Client: Which surface of the target does this nanobody cover?

Consultant: A patch of loops and a short helical stretch on a bacterial protein, a putative translation initiation inhibitor. The structures and outcomes here all come from comparing computed models of the complex, and none is measured.

Client: Here is the target: MTRQLISSGSAFEEVAGYSRAVAQDPWVFVSGTSGYKNGEISDDVAEQARQALDTIAQALAQGGASLKDVVRVRAFVTEASFFERIAPVLGEAFRGVRPANTTVVTGLVDPKMKVEIEVTALKS

And the starting nanobody: QVQLVETGGGLVQPGGSLRLSCTASGFTDDNVFMNWVRQAPGKGLEWLSLINVKSDFISYADSVKGRFTISRDNAKNTLYLQMNSLQPDDTAVYFCAREPIGAYDQPIGAYSHWGQGTQVTVSS

The two are predicted to dock like this:
């Protein structure tokens, strides 16, 4: 069984010993993902969640999966009021999929980050 | 509004040394990594080194370990790269780049702010 390490091209992958995602059939594990794109991040938490899910979808595709294959979601928000802002975003992205979900309030590594999302996919 | 300006490039003989400087202006956020990146003629970007604000987290690419030293002077908002034992294949345009700490997973080249670059040429 071959483990595939999926890279985003970040120098920090070597520095911190992590991958954008790890695919090992039938599983794809995607690292916690922020709303950063091209070094920029929206101040709108819903937009951060949309960008995070887009980044996640791209990583899943490299592992031969899509959002349709996601069975586990963890969402980390910096304020409780952000839950209602991201819930519709998650609902649209996972329409008809309904993965197991955990959402918690916690600190994140950068003060501009309002949400971070990680997923696990199980390919059929 | 953030501006990065590299200086200190030039022509040097093999085995020689250069010290590059990168002066930052127009920024106030301390939650960043500062990076050195180079681009050799006809080649893609190569990440070289990073440093955090306190200078207590530093990393180097294998290609430059032991020869290059990153440092910074926060009072002057200046980042340095001391380059020793230079060889012809170190010939490149050298850039400093600023990366929010939460954007650590972004690809090389997707940094939020870049300098214009400074040319380093190593030849006899």
């Amino acid at each position: 069984m071959t483990r595939q390490l999926i890279s985003s091209g970040s120098a920090f992958e070597e520095v911190a010993g992590y991958s954008r995602a790890v695919a090992q059939d039938p599983w794809v594990f995607v690292s916690g993902t922020s709303g950063y794109k091209n070094g920029e991040i929206s101040d709108d938490v819903a937009e951060q969640a949309r960008q995070a899910l887009d980044t996640i979808a791209q990583a899943l595709a490299q592992g031969g999966a899509s959002l349709k294959d996601v069975v586990r979601v963890r969402a980390f928000v910096t304020e409780a009021s952000f839950f209602e802002r991201i819930a519709p975003v998650l609902g649209e992205a996972f329409r008809g999929v309904r993965p197991a979900n955990t959402t918690v309030v916690t600190g994140l590594v950068d003060p501009k980050m309002k949400v971070e999302i990680e997923v696990t996919a199980l390919k059929s | 509004q953030v501006q990065l300006v590299e200086t200190g490039g030039g022509l040097v003989q093999p085995g020689g040394s250069l010290r590059l400087s990168c002066t930052a202006s127009g920024f106030t956020d301390d939650n960043v990594f500062m990076n050195w990146v180079r681009q050799a003629p006809g080649k893609g970007l190569e990440w070289l080194s990073l440093i955090n604000v306190k200078s207590d987290f530093i990393s180097y690419a294998d290609s430059v370990k032991g020869r290059f030293t990153i440092s910074r002077d926060n009072a002057k908002n200046t980042l340095y790269l001391q380059m020793n034992s230079l060889q012809p294949d170190d010939t490149a345009v050298y850039f400093c780049a600023r990366e929010p700490i939460g954007a650590y997973d972004q690809p090389i080249g997707a940094y939020s702010h870049w300098g214009q670059g400074t040319q380093v040429t190593v030849s006899s």

Numbering is sequential along each chain, with no antibody scheme. What touches what?

Consultant: Binder F33 in CDR1 and L50 and F57 in CDR2 gather around target F12. CDR3 reaches the target loops around G9, Y36 and D110, and its D105 forms a salt bridge with target R20.

Client: What would you expect A103V to do to binding strength, if anything?

Consultant: Probably weaken it greatly. Binder A103 in CDR3 rests against target Y36, and with valine the nanobody has no reliable modelled placement. That suggests room for a methyl group but too little for a branched side chain.

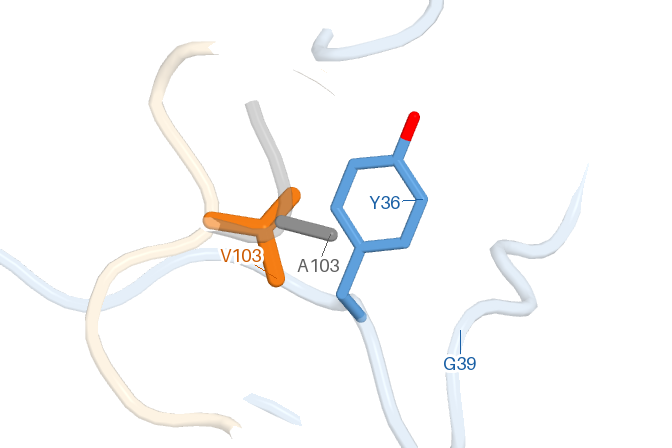
A103V near target Y36 and G39, with the old side chain gray, the new one orange and target residues blue. These views use one predicted model apiece and draw its polar contacts as dashes; the discussion ignores those that don't recur across predictions.

Client: What happens to binding if we go with Y104P?

Consultant: It is predicted to weaken. Binder Y104 in CDR3 lies against target F12 and Y18, while its backbone hydrogen-bonds to target S10. Proline keeps the S10 and F12 contacts but loses Y18, and packing further along CDR3 shifts. The missing aromatic ring is a likely cause, though proline's rigidity may contribute.

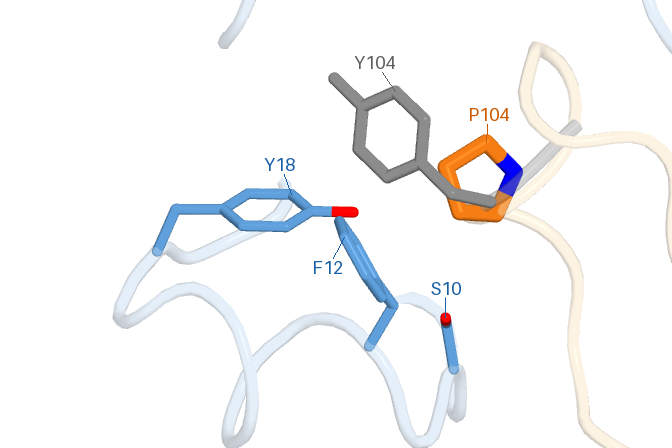
Y104P with target S10, F12 and Y18.

Client: Relative to the parent sequence, our best so far, is I108F a tighter or a looser binder?

Consultant: Looser, by prediction. Binder I108 in CDR3 makes a backbone-to-backbone hydrogen bond with target G9. The phenylalanine variant cannot be placed with confidence, so its contacts are unknown. Perhaps the ring disturbs the loop shape that presents this backbone.

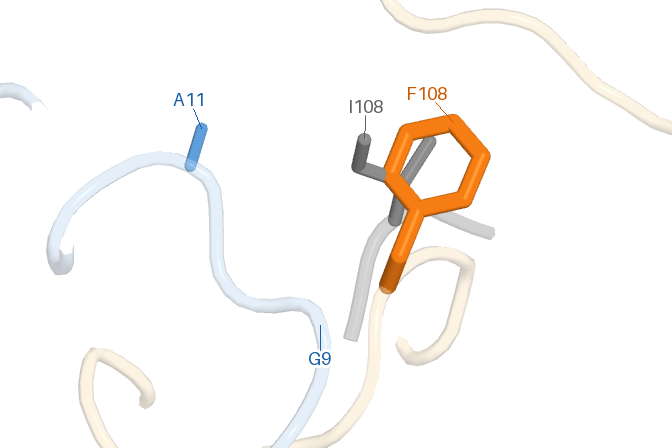
I108F beside target G9 and A11.

Client: Weaker or stronger: the binder with Q106E?

Consultant: Stronger in the model, so this becomes the parent sequence. Binder Q106 in CDR3 leans on target Y36 and hydrogen-bonds to the backbone of Y36 and N38. Glutamate lies against target K37 and N38 and bonds to the backbone of N38 and G39. A carboxylate accepts hydrogen bonds well from backbone NH groups, and the nearby lysine may favor its charge. Binder D105 also gains hydrogen bonds to target S8 and Y18, although it approaches the like-charged target E13.

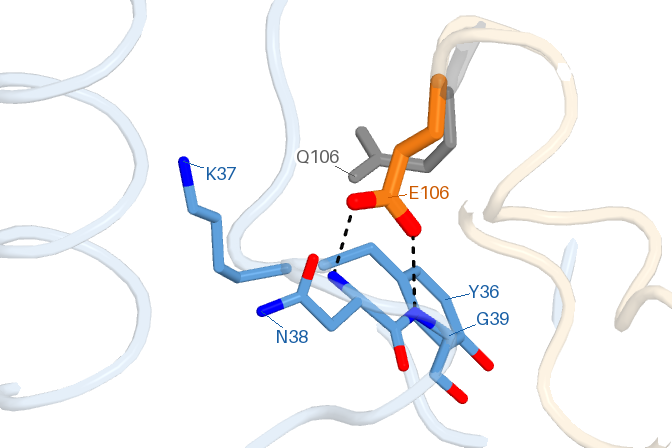
Q106E with target Y36, K37, N38 and G39.

Client: How would you expect I101L to affect binding?

Consultant: It probably weakens it. Binder I101 in CDR3 only grazes target V109 and D110, whereas leucine gains a hydrogen bond from its backbone to D110. That looks helpful, so the contacts don't explain the decline.

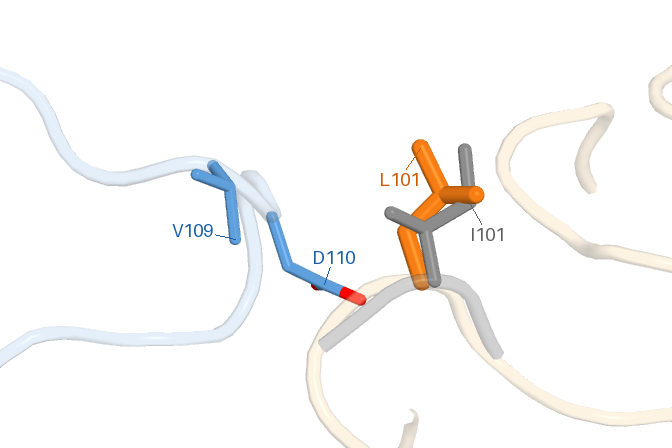
I101L near target V109 and D110.

Client: What happens if the next step is F57W?

Consultant: Predicted binding gets weaker. Binder F57 in CDR2 touches both F12 and V15 on the target's helix, while tryptophan keeps only V15. CDR3 contacts rearrange too: binder E99 gains packing against target F12, but binder Y104 and D105 lose theirs against target Y18. The larger ring may shift how the nanobody sits.

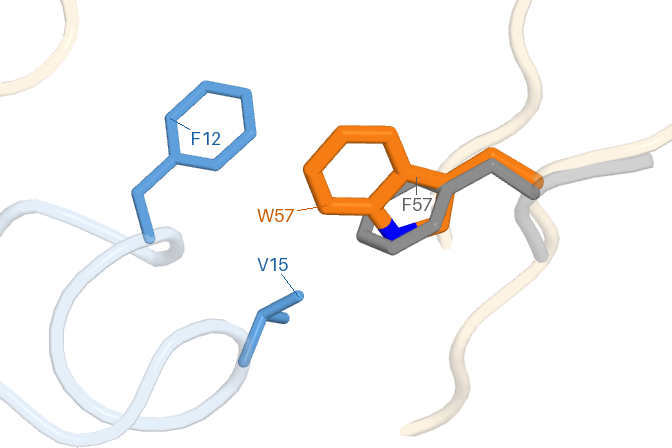
F57W with target F12 and V15.

Client: Is the E106N variant tighter or looser than the parent sequence?

Consultant: Neither; computed affinity is about the same, and E106 stays. Asparagine still touches target N38 and bonds to its backbone, but gives up K37 and G39, and binder A110 loses its own bond to G39. Since a neutral residue does about as well, engaging N38 may matter more than carrying a charge.

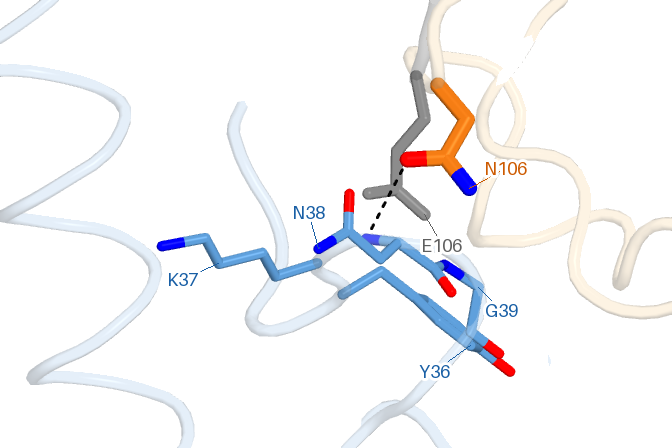
E106N alongside target Y36, K37, N38 and G39.

Client: Weaker or stronger with A103K?

Consultant: Much weaker, the model predicts. Alanine tucks against target Y36, while lysine leaves no trustworthy arrangement of the complex. A long, charged side chain now fares like the branched, hydrophobic valine, which points to size as the shared problem.

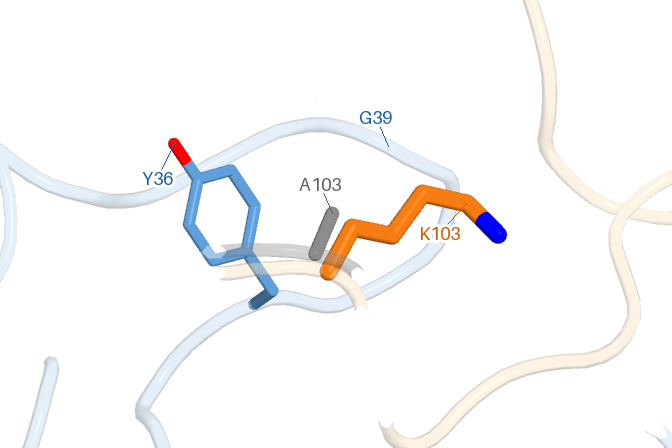
A103K near target Y36 and G39.

Client: What would you expect from Y104W?

Consultant: Probably stronger binding, and the edit joins Q106E in the parent sequence. Tryptophan keeps tyrosine's backbone bond to target S10 and its packing against F12 and Y18. The broader ring plausibly covers these aromatic residues more fully, which also fits the decline with proline. Next door, binder D105 loses the hydrogen bonds it recently gained but escapes target E13, so relief of repulsion may contribute.

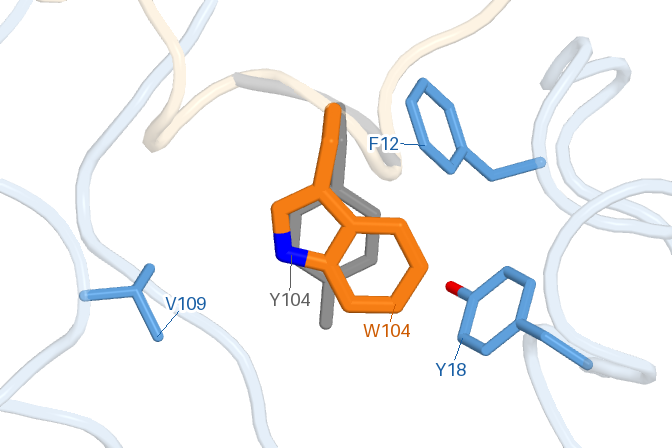
Y104W with target F12, Y18 and V109.

Client: What happens to binding with I101P?

Consultant: It weakens in the prediction. Proline, like isoleucine, hardly reaches target V109 and D110, but binder N31 in CDR1 loses contact with target P111. With leucine also unfavorable, I suspect isoleucine helps shape CDR3 despite touching so little.

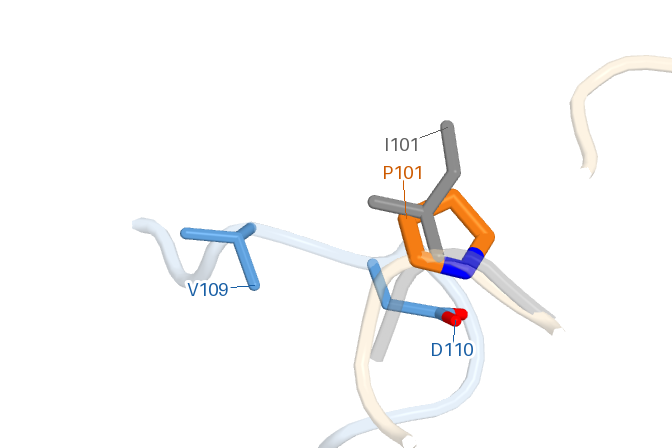
I101P beside target V109 and D110.

Client: With W104 now in the parent sequence, is F57W tighter or looser?

Consultant: Looser again, as modelled. This time tryptophan retains both target F12 and V15, and contacts appear elsewhere, including binder W47 against target V15 and a backbone bond from binder G102 to target S34. These don't account for the result, but phenylalanine is preferred in both backgrounds.

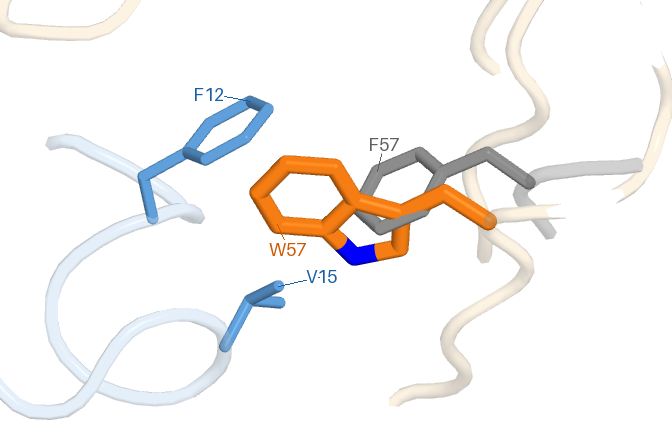
F57W shown against target F12 and V15.

Client: Weaker or stronger: the binder with S59D?

Consultant: Weaker, by computation. Binder S59 in CDR2 sits against target V15, and so does aspartate. A charge beside a hydrophobic side chain tends to lose water without finding a partner. That cost may outweigh the added packing elsewhere, such as binder P107 against target G9.

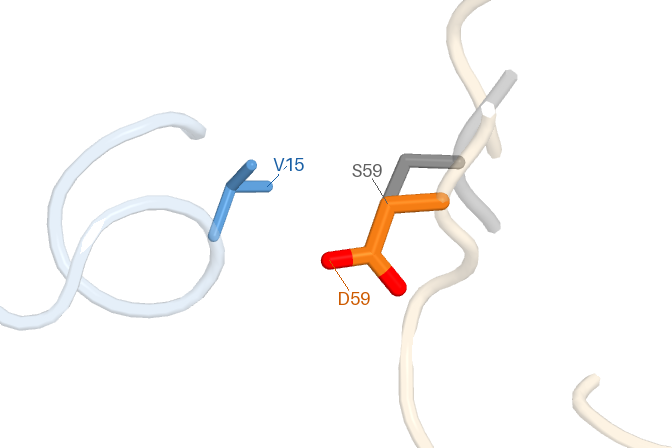
S59D next to target V15.

Client: What should I expect S112T to do, if anything?

Consultant: The expectation is weaker binding. Serine and threonine at this CDR3 position both touch target G39, and binder P107 again picks up target G9. The extra methyl group might fit awkwardly, but the contacts offer no clear reason.

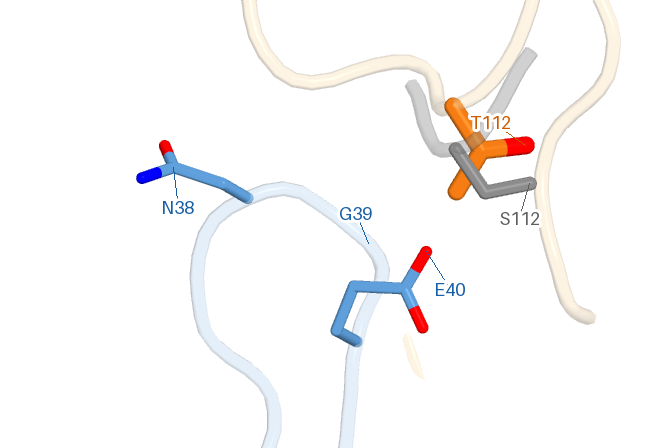
S112T with target N38, G39 and E40.

Client: What happens if we go with I108N?

Consultant: Predicted binding falls sharply. Isoleucine pairs its backbone with target G9, whereas the asparagine variant has no dependable pose. Both an aromatic and a polar replacement do worse, the polar one more so. I infer that an aliphatic side chain helps hold this backbone in place.

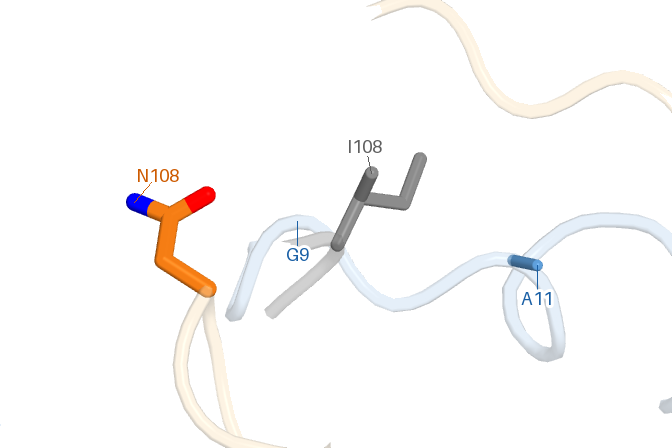
I108N laid onto the earlier design's pose, near target G9 and A11.

Client: Relative to the parent sequence, is E99Q tighter or looser?

Consultant: Tighter in the prediction, so this edit is carried forward. Binder position 99, at the base of CDR3, only brushes target F12 with either side chain, while binder A110 regains its packing against target N38. Removing a charge near a hydrophobic patch, with little change in shape, may help the loop settle.

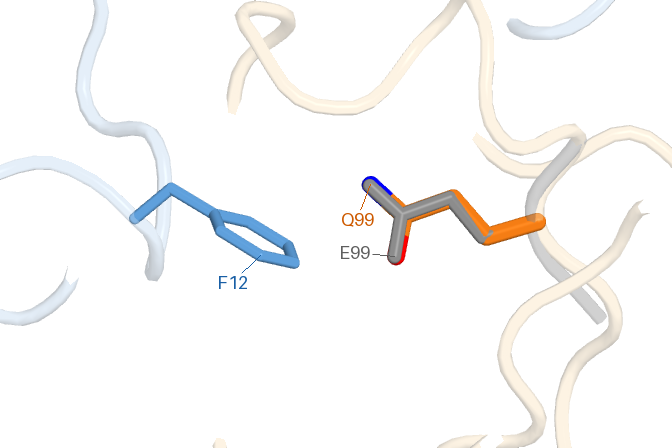
E99Q near target F12.

Client: Weaker or stronger with D56N?

Consultant: Neither; modelled binding is roughly unchanged, and the parent sequence keeps D56. Neither residue at this CDR2 position makes a lasting contact with the target, which is presumably why this step has so little effect.

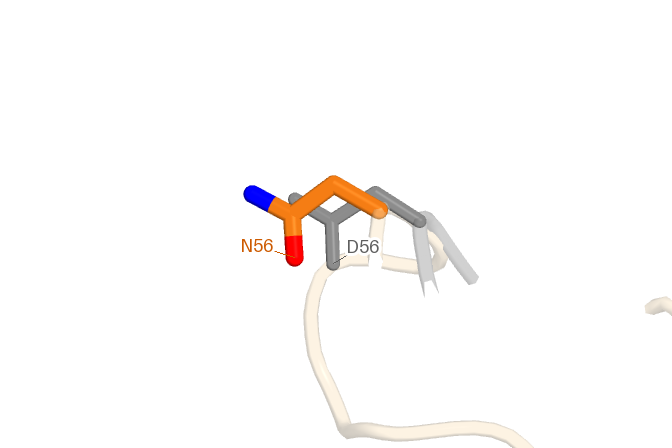
D56N, with no target residue close enough to be drawn.

Client: Which design is best overall?

Consultant: The one combining E99Q, Y104W and Q106E. It is predicted to bind far better than the start, with a confidently modelled interface. Its sequence is: QVQLVETGGGLVQPGGSLRLSCTASGFTDDNVFMNWVRQAPGKGLEWLSLINVKSDFISYADSVKGRFTISRDNAKNTLYLQMNSLQPDDTAVYFCARQPIGAWDEPIGAYSHWGQGTQVTVSS

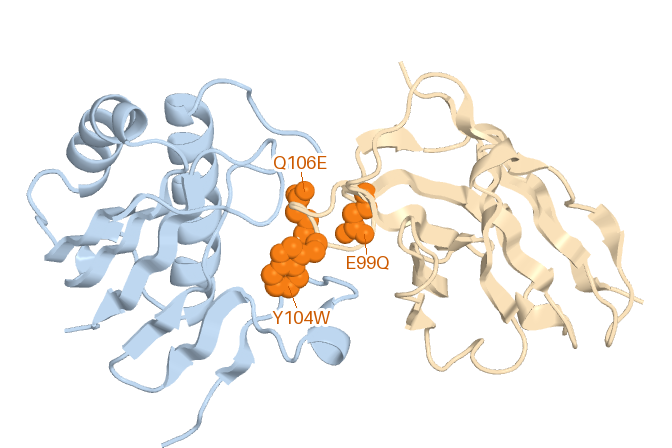
The whole final complex, with the target pale blue, the binder pale orange and side chains that differ from the start as orange spheres.

Client: So what does this target want from a binder?

Consultant: The predictions favor hydrophobic cover for target F12, V15 and Y18. Binder F33, L50, F57 and W104 supply it, with tryptophan preferred at 104 and phenylalanine at 57. They also favor a CDR3 that hydrogen-bonds to the target's loops: glutamate or asparagine at binder 106 to the N38 backbone, and the backbones of binder G102, I108 and A110 to target D110, G9 and G39, respectively. Binder D105 keeps its salt bridge to target R20, though no step tests it.

Around those contacts, the models prefer a small alanine at binder 103 against target Y36, isoleucine at 101 and 108, neutral glutamine at 99 and serine at 112. They disfavor bulk at 103 and polar asparagine at 108 most strongly, followed by edits such as proline at 101 or 104 and a negative charge at 59 beside target V15.